The starting design was a 77-residue minibinder against ribulose-phosphate 3-epimerase from Enterobacteriaceae. Its first strand paired with a target strand, and its helix lay alongside. All structures and binding effects described here were computed, not measured.

Target sequence: MAKILPSIFGADILRLKDEIHFLEEEQTEILHVDLMDGTYVSNIAFGPNQIAAMKKASSMIFDVHMMLANPERHIDDVINTGAEMISVHYESTPHVHYIIQKIKKAGRKAGIVLNPGTSESVIEYLLDDIDYILLMTINPGQPGQTFIHKSLEKIR

Starting binder: FEFDFPGPGHRSIIVIVEINGDDDDADDARDLVVKIIDLLKRIAKDRNSRLRFRVDFDEDEDGNLTVTIRVRIEPLN

Folding the sequences together gives this model.
Amino acid sequence: MAKILPSIFGADILRLKDEIHFLEEEQTEILHVDLMDGTYVSNIAFGPNQIAAMKKASSMIFDVHMMLANPERHIDDVINTGAEMISVHYESTPHVHYIIQKIKKAGRKAGIVLNPGTSESVIEYLLDDIDYILLMTINPGQPGQTFIHKSLEKIR
Amino acid sequence: FEFDFPGPGHRSIIVIVEINGDDDDADDARDLVVKIIDLLKRIAKDRNSRLRFRVDFDEDEDGNLTVTIRVRIEPLN
């Protein structure tokens, strides 16, 4: 079964090329790469130059998750990493549509990340522009799988 | 990785859910997934359309679960 979105953040930084190679051998299709500025979130990693270097060394699809207090200042550098998927937190900018349009104009897949407390109604005005929606939790449990199956059964 | 699946209508939207948290954080994310699906259902109805979707599950060795929901809004006949 193909793996998607394992995070590189927990990898051994001193062996990063080997960590990437290991994930490729495990049939990973999409690597999740966090870009954190220490302001929007407490951690700091990985800068665009570091992401570009990882991308050059990998055959995987990169999903760059922008956790930045001012994503407008960095979006061009992120696009220039070569990442195929780029997501931005809806809550991080009053100009999310501008960010989405820049990603789409560069031929990349544009994603929106929603914190659990954000109203889903915000998607209504972005739906025709975005390619994906990313929702993240901390830890899985059995209720997660049951919950998803029940939600999908309600649709059909 | 397939961003779309074949069919009539508009391009697919992908909802990717990473379920990595403890119970406290996961409940809010689960509620949001339900609300997103309900919103997409209402939008499809407004467009004289239905939802078509495919769900894939991936669980790693640490028990983290990734759910990928590919959704297409298909016109009714």

Binder I14, I16 and E18 formed backbone hydrogen bonds along target D131 to T137. The helix covered target I123, L127, L135 and I155, while binder F1 and F3 reached target I30 and M85, respectively.

## Design 1: D24→P

The predicted effect of D24→P was neutral for binding, and the starting design remained the current lead. Neither residue at this helix position made a lasting target contact.

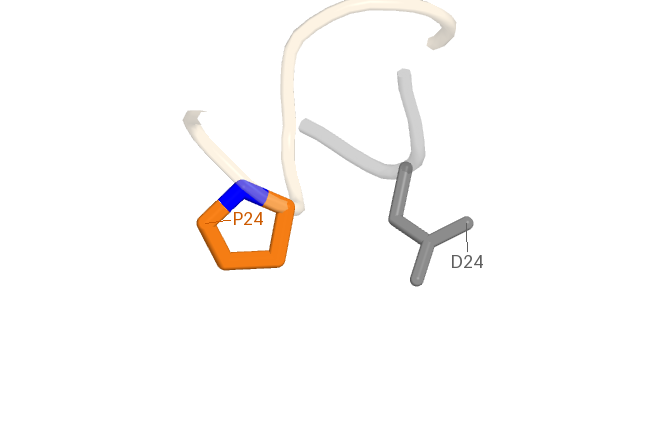
D24→P, with the old side chain gray and the new one orange; target residues, otherwise blue, are too distant to appear. The close-ups each come from a single predicted structure, whose polar contacts are dashed; only those that persist from model to model count as bonds in the text.

## Design 2: I16→T

I16→T yielded a looser predicted binder and was dropped. Threonine kept the strand's backbone hydrogen bonds and the contact with target L134 but lost target L5, suggesting that this spot needed a larger, nonpolar side chain.

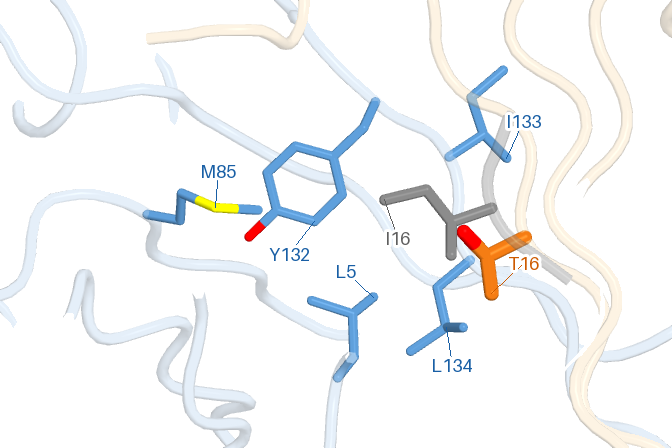
I16→T beside target L5, I133 and L134.

## Design 3: R30→L + F53→Y

With R30→L + F53→Y, predicted affinity improved, and the pair entered the current lead. Helix residue 30 traded target G144 and F147 for S151, while residue 53, on the second strand, now only grazed target I155. These contacts did not clearly explain the gain, and neither mutation was tested alone.

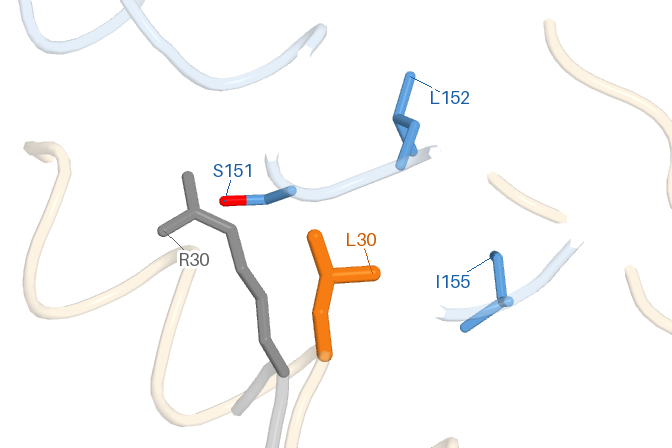
R30→L near target S151, L152 and I155, with the old binder overlaid on the new pose.

## Design 4: F57→L

F57→L had essentially no effect on modelled binding and was not kept. This second-strand side chain moved from target L152 to H149, perhaps an even exchange.

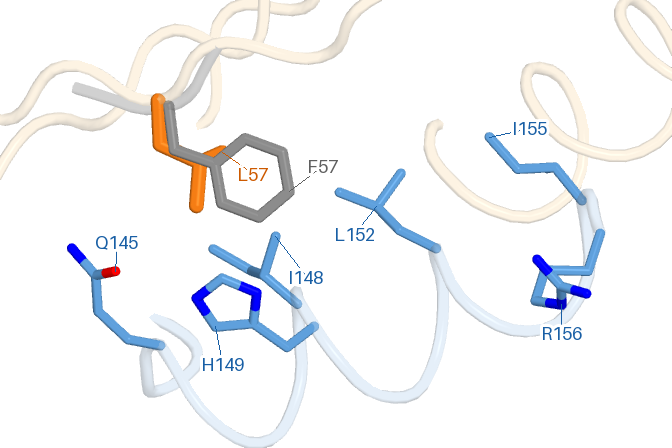
F57→L near target I148, H149 and L152.

## Design 5: F3→G + L30→H

F3→G + L30→H was a large predicted impairment and was discarded. Glycine gave up the loop's contacts with target M85 and K109, and histidine lost target S151. The binder shifted, and its F1 let go of target I4 and E29. Either mutation could have been responsible.

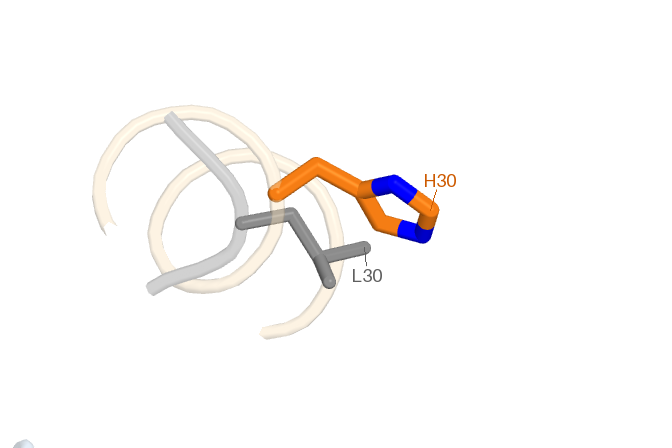
L30→H, with the old binder overlaid on the new pose and no target residue near enough to show.

## Design 6: D58→N

D58→N was computed to be neutral for binding, so the current lead stood. On the second strand, aspartate had brushed target K3, whereas asparagine rested against target M1, to no evident benefit.

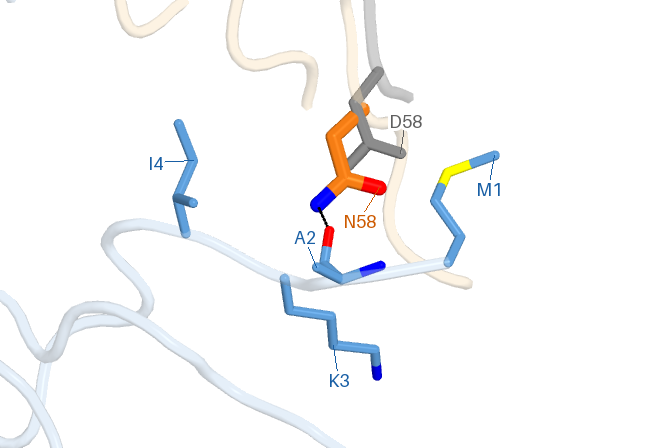
D58→N beside target M1, A2, K3 and I4.

## Design 7: D22→G

D22→G yielded a binder predicted to match the current lead and was set aside. This loop position had no stable hold on the target with or without its side chain.

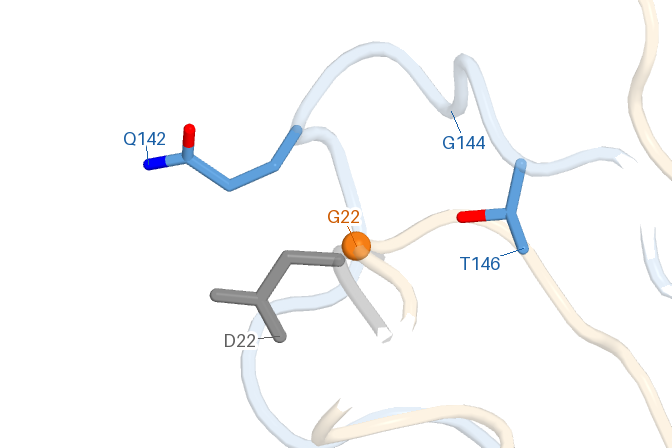
D22→G near target Q142, G144 and T146.

## Design 8: E18→L

Predicted affinity improved with E18→L, which joined the current lead. Leucine preserved the first strand's backbone bonds to target L135 and T137, still touched target L5 and M136, and added L134. These hydrophobic neighbors probably suited it better than glutamate, whose charge is costly to remove from water.

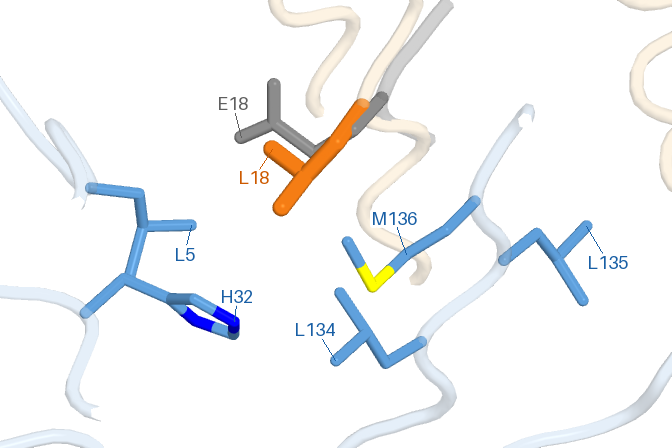
E18→L among target L5, L134 and M136.

## Design 9: I16→T

I16→T, now beside binder L18, greatly weakened predicted binding and was rejected. The backbone bonds again survived, but this time binder residues 16 and 18 both lost target L5. The two side chains may have worked as one hydrophobic patch, which would explain the heavier penalty.

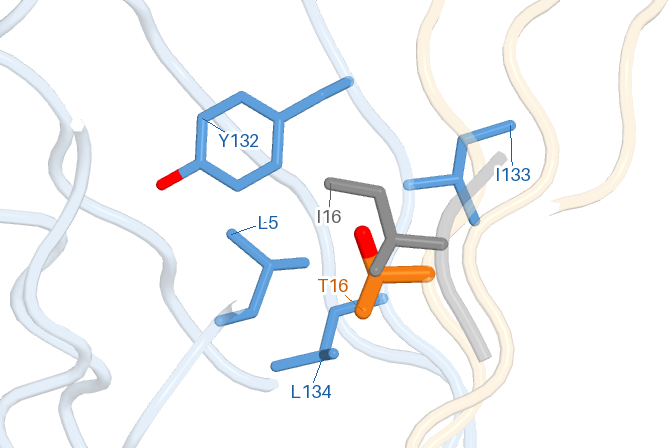
I16→T beside target L5, Y132 and L134.

## Design 10: I14→V

I14→V was a probable wash in the model and was not adopted. Both residues bonded to target D131 and I133 through the strand backbone, so the extra carbon of isoleucine apparently mattered little.

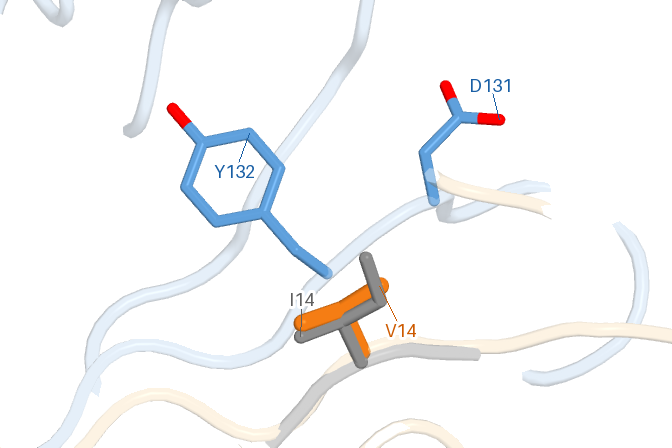
I14→V beside target D131 and Y132.

## Design 11: L30→F

The computed effect of L30→F was neutral, and leucine stayed. Phenylalanine kept target S151 and exchanged F147 for I148, so the larger helix residue seemed to redistribute packing without improving it.

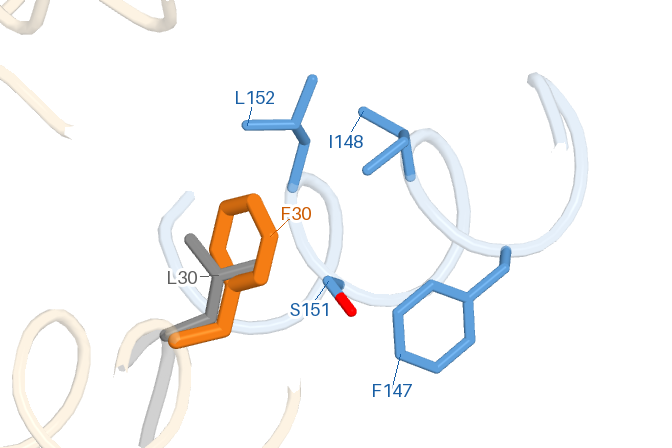
L30→F near target F147, I148 and S151.

## Design 12: D25→Y

Applied to the current lead, D25→Y gave equivalent predicted binding and was left out. Early in the helix, aspartate had touched target T137 and hydrogen-bonded to N139. Tyrosine leaned on target I138 instead, possibly offsetting those losses.

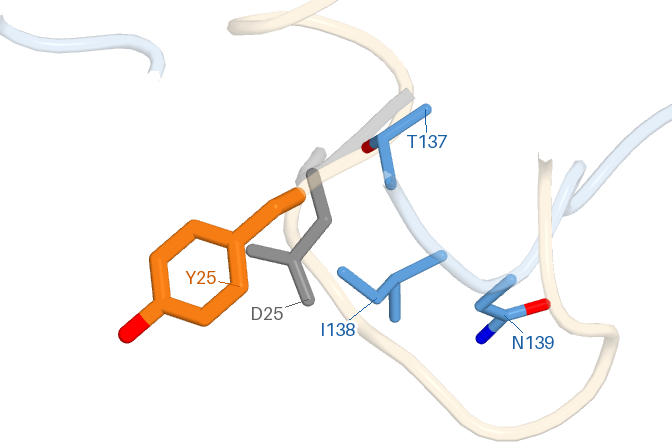
D25→Y beside target T137, I138 and N139.

## Design 13: R11→K

For R11→K, modelled affinity improved, and lysine was carried forward. On the first strand, arginine had formed a salt bridge with target D131 but sat near the positive target K104. Lysine left both, retained target D128 and I130, and gained packing against target L127 and a hydrogen bond to its backbone. The new contacts and reduced repulsion plausibly outweighed the lost salt bridge.

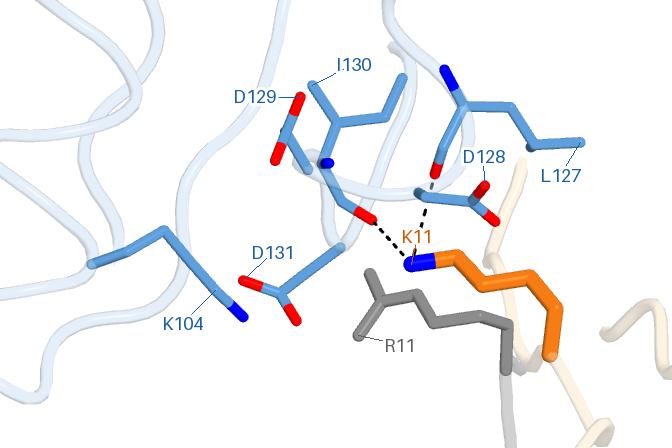
R11→K among target K104, L127, D128, I130 and D131.

## Design 14: F1→L + D22→L

F1→L + D22→L left predicted binding about the same, and neither was kept. Binder L1 held the backbone hydrogen bond to target E29 but lost the ring's packing against target I4, E29 and I30. Loop residue 22 still only skimmed the target. The contacts did not show why the lost packing cost so little.

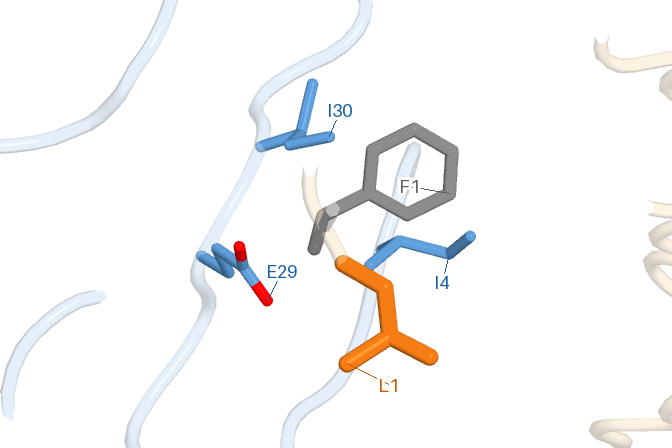
F1→L beside target I4, E29 and I30.

## Design 15: F1→W + V17→Y

F1→W + V17→Y came out as a severe predicted impairment and was discarded. Tryptophan left target I4 and E29 for I61, M85 and K109. Binder V17 had rested on target L135, but tyrosine faced target L5 and M136 and made the backbone bonds to L135 and T137 previously made by binder L18. This suggested a slipped strand pairing, though neither mutation could be blamed alone.

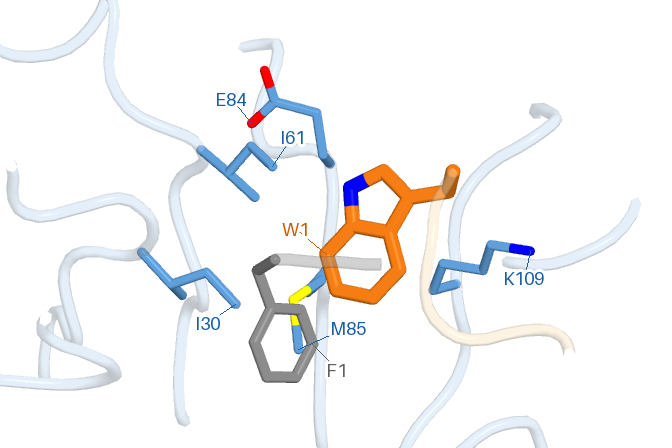
F1→W near target I30, I61, M85 and K109, with the old binder overlaid on the new pose.

## Design 16: I36→V + D62→I

The predicted effect of I36→V + D62→I was unfavorable, so the current lead stood. In the helix, the shorter valine reached target I123 but no longer I133 or L135. Loop residue 62 lost its backbone hydrogen bond to target Q142. Either loss might have mattered.

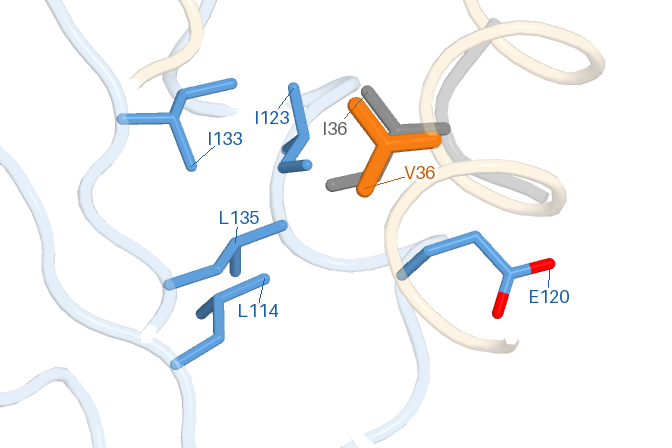
I36→V among target I123, I133 and L135.

## Design 17: D24→P

D24→P, applied to this later binder, again yielded equivalent predicted binding and was not retained. Proline just grazed target N139, and new contacts from neighboring binder D23 to target T137 and I138 brought no clear advantage.

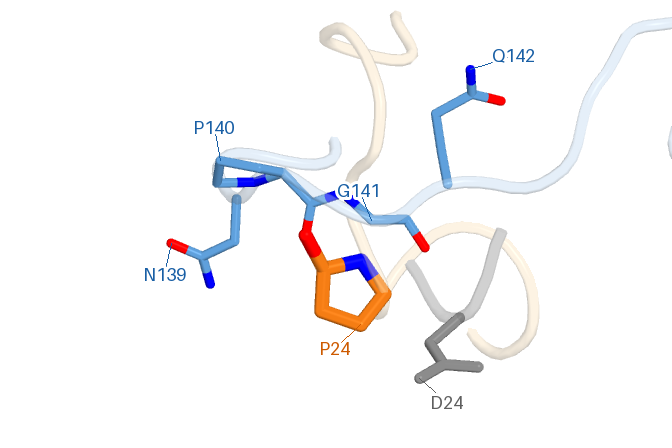
D24→P near target N139, P140, G141 and Q142.

## Design 18: D25→E + D62→E

With D25→E + D62→E, expected affinity was essentially unaltered, and the pair was left out. Binder E25 still touched target T137 and N139 but lost its hydrogen bonds to the latter, while binder E62 kept the backbone bond to target Q142.

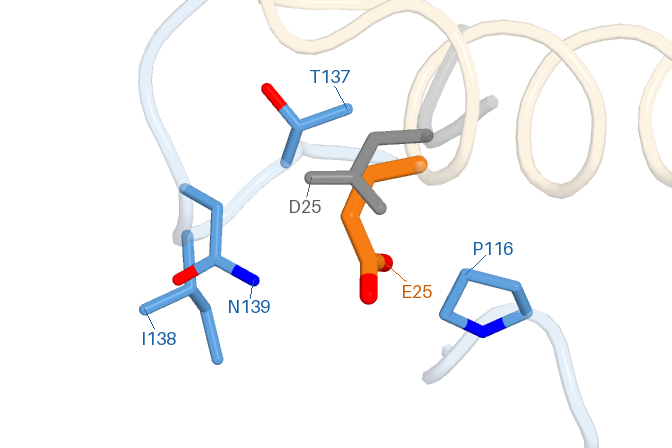
D25→E near target P116, T137 and N139.

## The resulting binder

The best design combined R30→L + F53→Y + E18→L + R11→K and was predicted to bind far better than the start, with a confidently modelled interface.

Final binder: FEFDFPGPGHKSIIVIVLINGDDDDADDALDLVVKIIDLLKRIAKDRNSRLRYRVDFDEDEDGNLTVTIRVRIEPLN

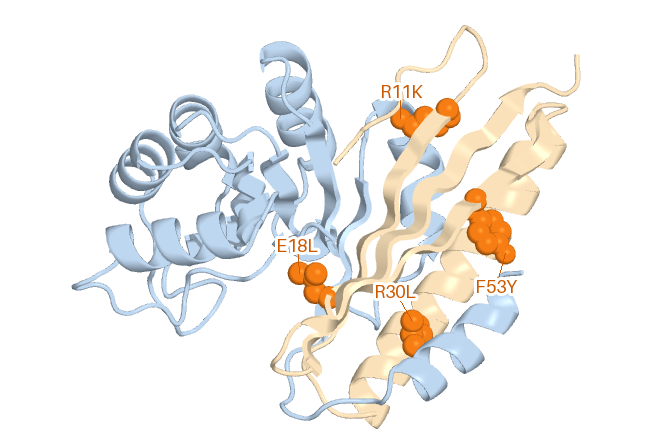
The final complex, with the target pale blue, the binder pale orange and the mutated side chains as orange spheres.

The predictions favored a binder strand paired with target D131 to T137, with sizeable hydrophobic side chains at binder positions 16 and 18 covering target L5 and L134. At binder position 11, they preferred lysine, which reached the target backbone while avoiding target K104. On the helix, the best design kept I36 against target I123, I133 and L135, and either leucine or phenylalanine served at binder position 30. Binder Y53, favored only in combination with L30, ended up hydrogen-bonded to the backbone of target I155 and R156.

The clearest thing to avoid was a small polar residue, threonine, at binder position 16. The predictions also disfavored the paired mutations that stripped contacts from binder positions 3 and 30 or 36 and 62, or put larger aromatics at 1 and 17. The substitutions tried at binder positions 14, 22, 24, 25, 57 and 58 made little predicted difference.